Designing a minibinder against a Nudix hydrolase domain-containing protein

The target is a Nudix hydrolase domain-containing protein from Cylindrospermopsis raciborskii.

Target sequence: MTDSDFSFLDLIGHKIDLSFNDRKFSDYPDDVLVFAFYQNYLVMTKHKTRGLELPGGKIHLGEYPLQAVFRETWEETGGILNSIQQIGEYIIRDYKGKDRIKSIYYGRITRFSNLPDGFETNGFELLSLPVNAQKDGFSPLVRDYVFTLTLEYLKSIKFGFYGDNRDVRL

Starting binder sequence: NDDEDAENAEKFAKMFMELLDFIQDIFEKGNLDEKGIEKLRKKGKKKARELTKKYGVPESKEFIKIIDQFIDELKRAKKKKQ

Backbone model:
Amino acid sequence: MTDSDFSFLDLIGHKIDLSFNDRKFSDYPDDVLVFAFYQNYLVMTKHKTRGLELPGGKIHLGEYPLQAVFRETWEETGGILNSIQQIGEYIIRDYKGKDRIKSIYYGRITRFSNLPDGFETNGFELLSLPVNAQKDGFSPLVRDYVFTLTLEYLKSIKFGFYGDNRDVRL
Amino acid sequence: NDDEDAENAEKFAKMFMELLDFIQDIFEKGNLDEKGIEKLRKKGKKKARELTKKYGVPESKEFIKIIDQFIDELKRAKKKKQ
């Protein structure tokens, strides 16, 4: 592994600083992003307007990141995490000096419940790796280097990359 | 059956979130040393058993492991705070 830190632009031109170095992880992130796996499938949520994307969202007032990871994964996919680990962090740099910090988590789902009512998703999909997020049906939010580089990092540490996997139609 | 399993999973998720809130509340109200942290682990596990009865769901060993992980994360966050 040659680098743990990366810098690039997101889809709308914001500067992104991404790190997998746990010495750089912030104590007070704004959001969580979850690379959740059921068996060897990546679990994605079906956002009603954006398409397939990763579970995640804003950390609520008074909530710790691990609570947000569990809650967002459950609310958006019905998935119940058995294992949760922070693996990265990225910072969206504002040109006016206000940064937005997103913690990246790896997790394993052991079972699914029904989705809570009123959420912006139509459930979940199981995707075999590798995932080509440039295809139709994927959210713009997973067509950036955060998604690609994090999957490459997970492969380098052998998380989530085993066996014969099935495609998204499952 | 699959409907019963999904309903039990939903109850488990709600119960687990309530449990994490309980643990967080005790941790934040206290100035806990290592002995206090061990008491919190015991209180968390006891509360988990009470909540499994309240929600009518079976106990799970994996559930207990996440409790310990959460308490470890709370400790780590406090140690990084000045």
């Amino acid at each position: 592994m040659t680098d743990s830190d990366f810098s690039f632009l997101d889809l709308i031109g914001h500067k992104i600083d991404l790190s997998f170095n746990d010495r750089k992880f912030s104590d007070y992130p704004d959001d969580v992003l979850v690379f959740a796996f059921y068996q060897n499938y990546l679990v994605m949520t079906k956002h009603k307007t954006r398409g397939l994307e990763l579970p995640g969202g804003k950390i609520h007032l008074g909530e710790y990141p691990l609570q947000a990871v569990f809650r967002e994964t459950w609310e958006e996919t019905g998935g119940i995490l058995n294992s949760i680990q922070q693996i990265g962090e990225y910072i969206i740099r504002d040109y006016k000096g206000k940064d937005r910090i997103k913690s990246i988590y790896y997790g394993r789902i052991t079972r699914f419940s029904n989705l809570p009512d009123g959420f912006e998703t139509n459930g979940f999909e199981l995707l075999s790796l590798p995932v080509n997020a440039q295809k139709d049906g994927f959210s713009p939010l997973v067509r950036d280097y955060v998604f690609t580089l994090t999957l490459e990092y997970l492969k380098s540490i052998k998380f989530g990359f085993y066996g014969d996997n099935r495609d998204v139609r499952l | 059956n699959d409907d019963e399993d999904a309903e039990n999973a939903e109850k488990f998720a709600k119960m687990f979130m309530e449990l994490l809130d309980f643990i967080q509340d005790i941790f934040e109200k206290g100035n806990l040393d290592e002995k206090g942290i061990e008491k919190l682990r015991k209180k968390g596990k006891k509360k988990a058993r009470e909540l499994t009865k309240k929600y009518g769901v079976p106990e799970s060993k994996e559930f207990i492991k996440i409790i310990d992980q959460f308490i470890d994360e709370l400790k780590r966050a406090k140690k990084k705070k000045q």

All structures and binding outcomes here are computed predictions, not measurements.

The first step is E10K, in helix 1 of the binder, where E10 only grazes the target's W74, S113 and N114. Following E10K, the complex shows impaired predicted binding. The lysine grazes the same residues, so the contacts don't explain the loss, though the charge reversal may play a part. The starting design remains the incumbent, the best design so far.

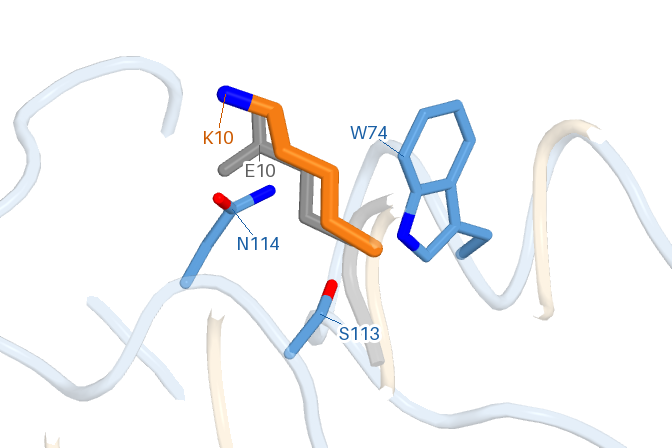
E10K beside target W74, S113 and N114, with the old side chain in gray, the new one in orange and target residues in blue. In every panel, a dashed line is a polar contact in that particular model; only those that persist from model to model count as bonds in the text.

Next is A13L. The binder's A13, a turn further along helix 1, rests against target W74 and I80. With A13L, the modelled complex seems far more loosely bound. No reliable bound arrangement emerges, so there are no new contacts to read. Plausibly the helix lies so close to the target here that a methyl group fits and a leucine does not. Alanine stays.

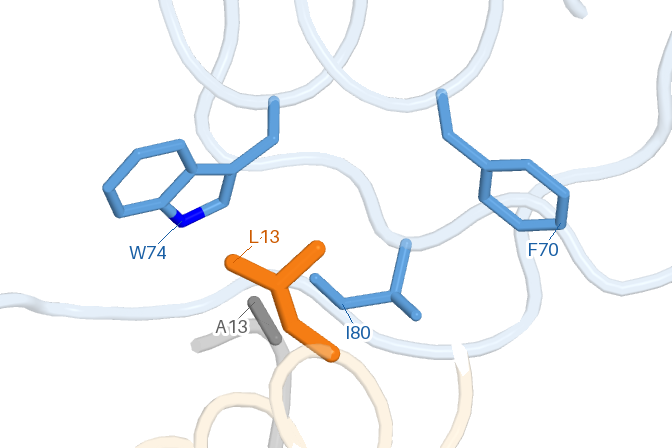
A13L with target F70, W74 and I80.

F70Y adds a hydroxyl to the binder's F70, a helix 3 residue that lies against target L66 and Q67. Predicted affinity for the target worsens sharply, and the binder's placement becomes uncertain. The ring may occupy a snug site with neither room nor a hydrogen-bond partner for the hydroxyl. The mutation is dropped.

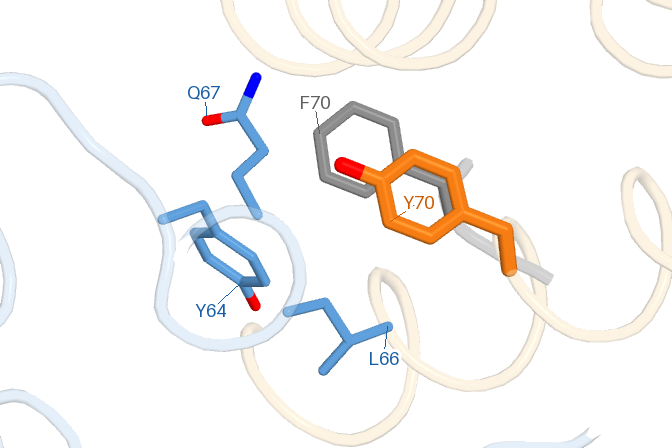
Binder mutation F70Y with target Y64, L66 and Q67.

E10R returns to the helix 1 glutamate that brushes target W74, S113 and N114. The change seems to hurt predicted binding. Arginine keeps those faint contacts, while the binder's K14 loses its packing against target W74. That loss may contribute, but lysine at position 10 does worse without it, so a more general inference is that this position prefers a negative charge to a positive one. The incumbent keeps E10.

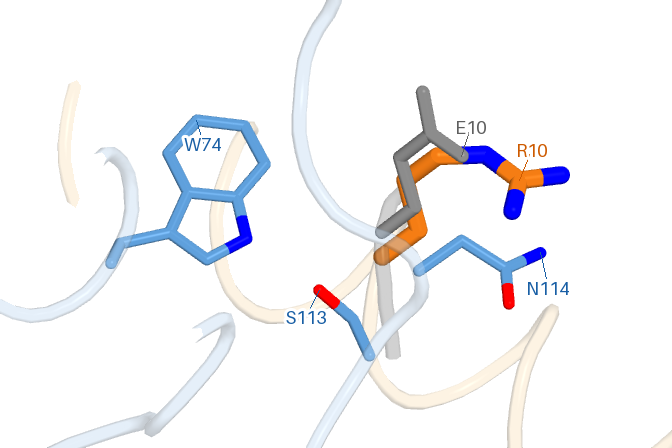
E10R with target W74, S113 and N114.

Here A9V+K14Q+E28V is examined, all in helix 1. In the incumbent, A9 sits against target R111 and S113, K14 leans on target W74, and E28 hydrogen-bonds to target Y64. Computed binding is greatly diminished by the combination, and the variant has no dependable position on the target. Valine might crowd position 9, glutamine might cover the tryptophan less well, and valine at 28 cannot make a side-chain hydrogen bond. The step cannot separate these effects, and none of the mutations is kept.

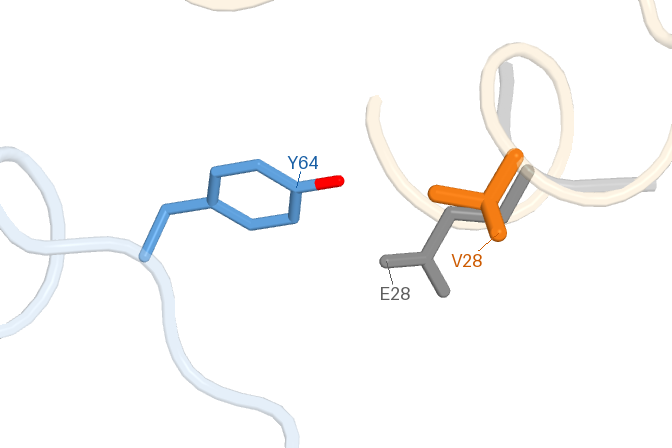
E28V with target Y64, shown with the variant superimposed on the earlier design's pose.

M17L changes a helix 1 methionine that nestles among target F70, R71 and W74. Following M17L, the complex shows greatly improved predicted binding. Leucine touches the same residues, so the gain does not come from new partners at this position. A likely reason is fit: leucine is just as suited to aromatic neighbours, but it is branched and less flexible than methionine, and may fill the space while giving up less freedom of motion. This variant becomes the incumbent.

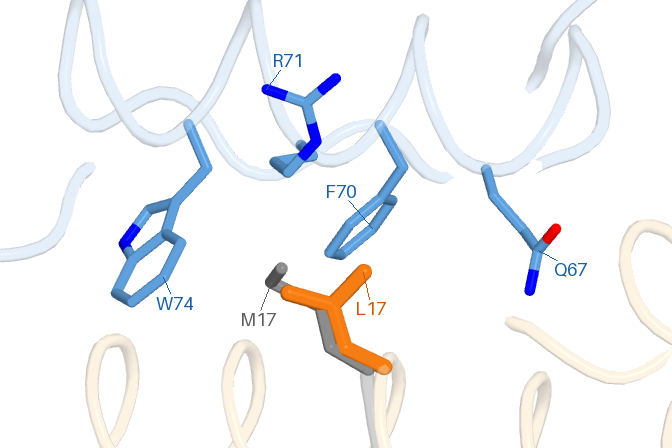
M17L with target Q67, F70, R71 and W74.

The next step, K65D+F70M+K81P, alters helix 3. The binder's K65 has no lasting contact with the target, its F70 now packs against target Y64, L66 and Q67, and its K81 skims target Y28. With these mutations, the modelled complex seems much more loosely bound, and no trustworthy interface is left to inspect. Losing the aromatic ring is a reasonable suspect, but proline can disturb the end of a helix and K65D reverses a charge, so no single mutation can be blamed. The M17L design stands.

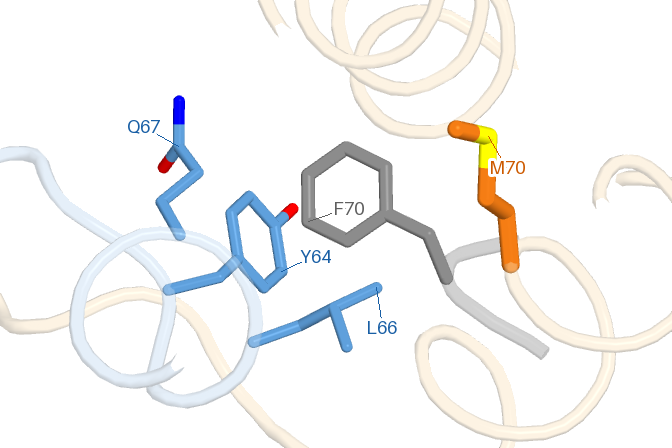
Binder mutation F70M with target Y64, L66 and Q67.

F70D, made alone, puts aspartate in place of the binder ring that meets target Y64, L66 and Q67. Expected affinity for the target falls steeply, and the binder cannot be placed with any certainty. A short, charged side chain probably leaves this largely nonpolar patch unfilled and is costly to shield from water. The incumbent keeps its phenylalanine.

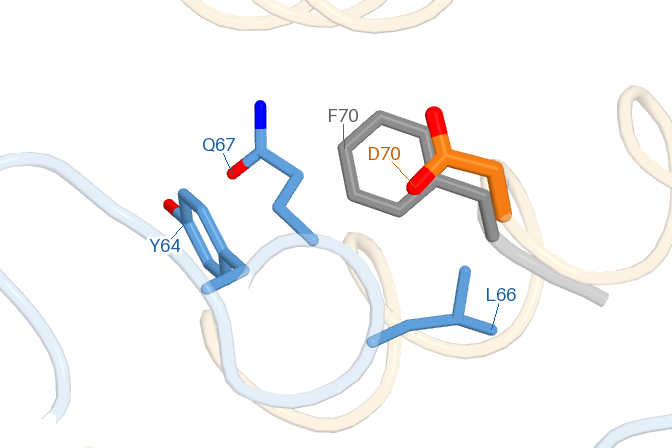
Binder mutation F70D with target Y64, L66 and Q67, shown with the variant superimposed on the earlier design's pose.

N1S changes the binder's first residue, which lies in a loop and makes no stable contact with the target. The change seems to do essentially nothing to predicted binding. Serine finds no steady partner either, as one might expect of a free chain end, and it is not carried forward.

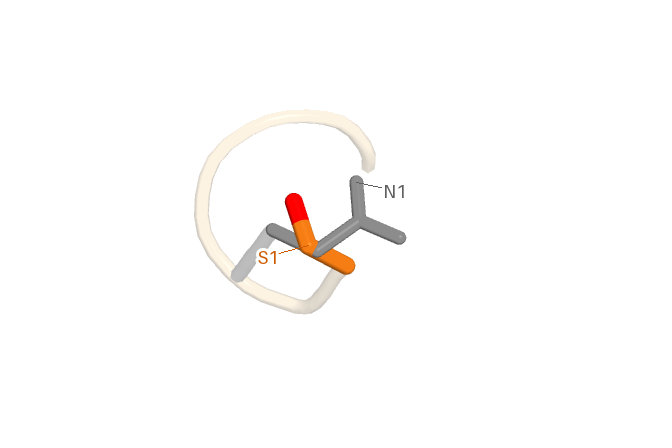
N1S, with no target residue near enough to draw.

Now I66L is examined. The binder's I66, in helix 3, packs against N82 and I84 on a target strand. Predicted binding is enhanced by the swap. Leucine keeps both partners and has the same size as isoleucine, so the benefit may lie in shape. Its branch point is further from the backbone, which generally suits a helix and could let it settle better against the strand. I66L joins M17L in the incumbent.

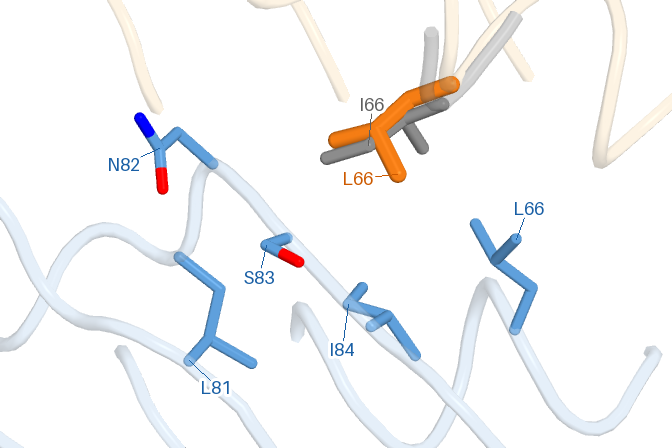
Binder mutation I66L with the target's L66, L81, N82, S83 and I84.

M15A+E18K+E62N spans two binder helices. M15 and E18 in helix 1 have no steady partners on the target, while E62 in helix 3 both packs against and hydrogen-bonds to target N82. Following these mutations, the complex shows improved computed binding.

A15 and K18 still make no steady contact, and N62 keeps the packing against target N82 but not the hydrogen bond. Elsewhere, binder A6 gains a backbone-to-backbone hydrogen bond with target N114, the backbone of binder G56 bonds to target R111, and binder A13 trades contact with target F70 for target I80. The binder's F12 and K81 lose their packing against target R111 and Y28, respectively. This pattern suggests a small reseating of the whole binder, which cannot be credited to any one mutation. All three enter the incumbent.

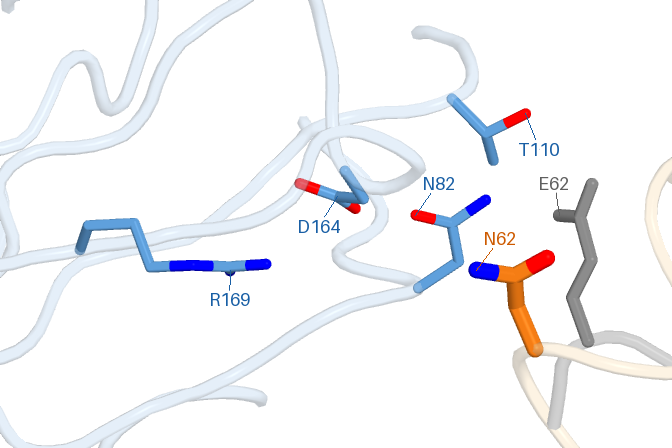
E62N with target N82, T110, D164 and R169.

V57D falls in a binder loop, where V57 lightly touches target T110 and R111. With V57D, the modelled complex seems about as tightly bound as before. The aspartate forms a salt bridge with target R111, and the backbones of binder D5 and Y55 gain hydrogen bonds to that same arginine. However, the backbone bonds from binder A6 and G56 disappear, as does the packing of binder F63 against target T110. Gains and losses appear to cancel, and the incumbent keeps V57.

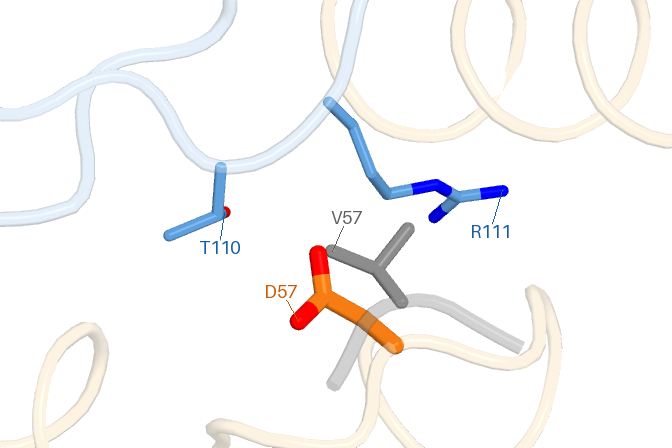
V57D with target T110 and R111.

E73R reverses the charge of a helix 3 residue that rests on target Y64. Predicted affinity for the target is roughly maintained. The arginine still meets Y64 and adds a hydrogen bond to the backbone of target D27. Binder R76 gains a salt bridge with that aspartate and binder E59 a hydrogen bond to target T110, while binder E28 loses its bond to target Y64. The new polar contacts may be worth little more than the interactions with water they replace. The mutation is not kept.

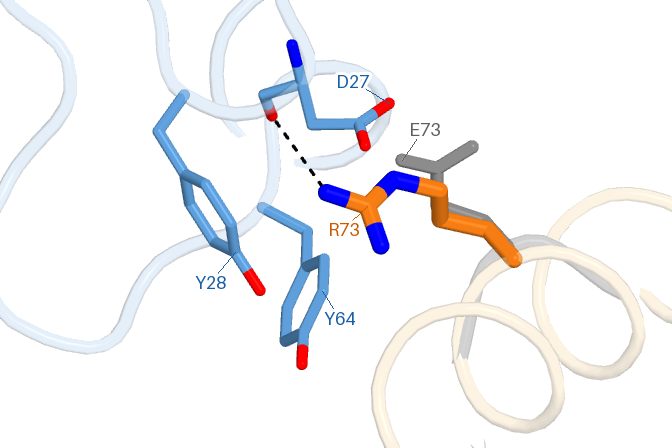
E73R with target D27, Y28 and Y64.

D3R sits at the start of helix 1, where the binder's D3 only just reaches target N114. The change seems to make little difference to computed binding. Arginine has no persistent contact with the target, which suggests that the original touch contributes little. The incumbent is unchanged.

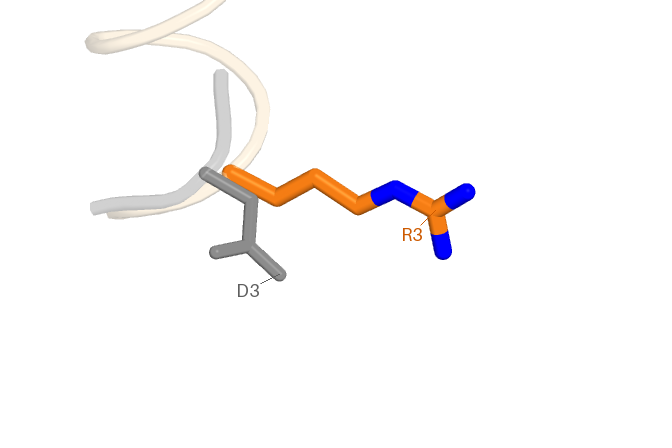
D3R, with no target residue near enough to draw.

Here A6Q+A9M+F12M is examined, along helix 1. The binder's A6 lies against target S113 and N114 and shares a backbone hydrogen bond with the latter. Its A9 meets target R111 and S113, and its F12 meets target I80. Predicted binding is essentially unaffected by the set.

Q6 keeps the packing but loses the backbone bond, M9 extends its reach to target I80 and F112, and M12 has no steady contact. Binder E59 also loses its hydrogen bond to target N82, and binder F63 its contact with target T110. The longer side chain at position 9 may make up for the ring lost at 12 by covering target I80 in its place. None of these mutations is carried forward.

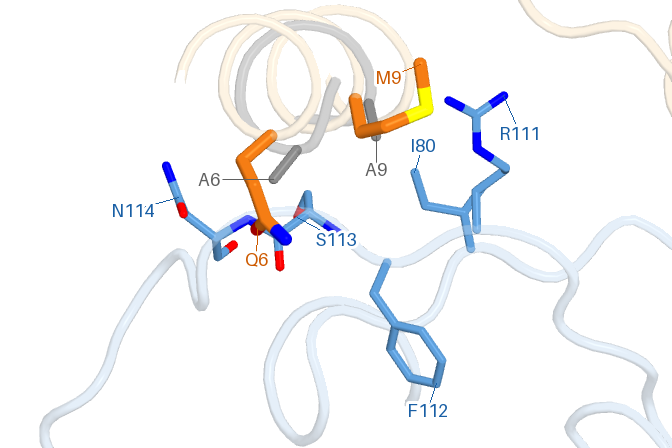
A9M and A6Q with target I80, R111, F112, S113 and N114.

The best design overall is the starting binder with M15A+M17L+E18K+E62N+I66L. It is predicted to bind far better than the start, and its interface is modelled with confidence.

Final binder sequence: NDDEDAENAEKFAKAFLKLLDFIQDIFEKGNLDEKGIEKLRKKGKKKARELTKKYGVPESKNFIKLIDQFIDELKRAKKKKQ

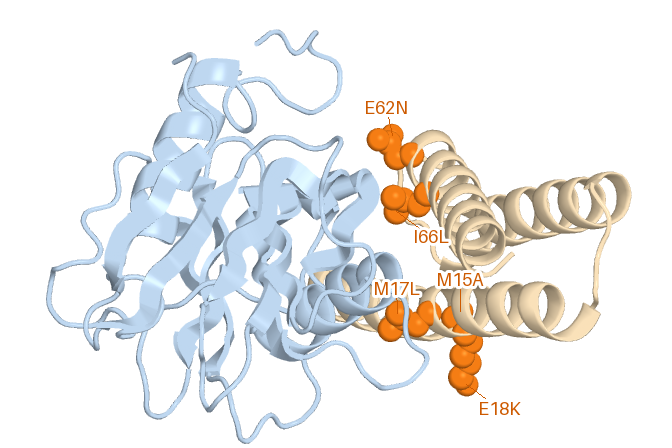
The whole final complex, with the target in pale blue, the binder in pale orange and the side chains that differ from the start as orange spheres.

For this target, the predictions favor a closely fitted, mostly hydrophobic face built from binder helices 1 and 3. Helix 1 covers target F70, W74 and I80 using F12, A13, K14, F16 and L17. The clearest preferences there are leucine over methionine at 17 and a small alanine over leucine at 13. In helix 3, they favor leucine at binder position 66, against target N82 and I84, and phenylalanine at binder position 70, against target Y64, L66 and Q67. Binder F63 adds packing against target I80, L81, N82 and T110, though it is never varied.

Polar contacts border this face. Binder D21 and Q24 hydrogen-bond to target Q67, binder E28 to target Y64, and binder Q69 to the backbone of target I84, while binder K80 forms a salt bridge with target D27. None of these positions is tested alone, so their individual worth is unknown.

The predictions argue against leucine's bulk at binder position 13, a positive charge at 10, and a hydroxyl or negative charge at 70. They also disfavor A9V+K14Q+E28V and K65D+F70M+K81P as sets, while favoring M15A+E18K+E62N as a set. Extra salt bridges at the rim and mutations at the binder's N-terminal tip bring no clear benefit. The single mutations that do improve predicted binding both refine the shape of a hydrophobic side chain already in the interface.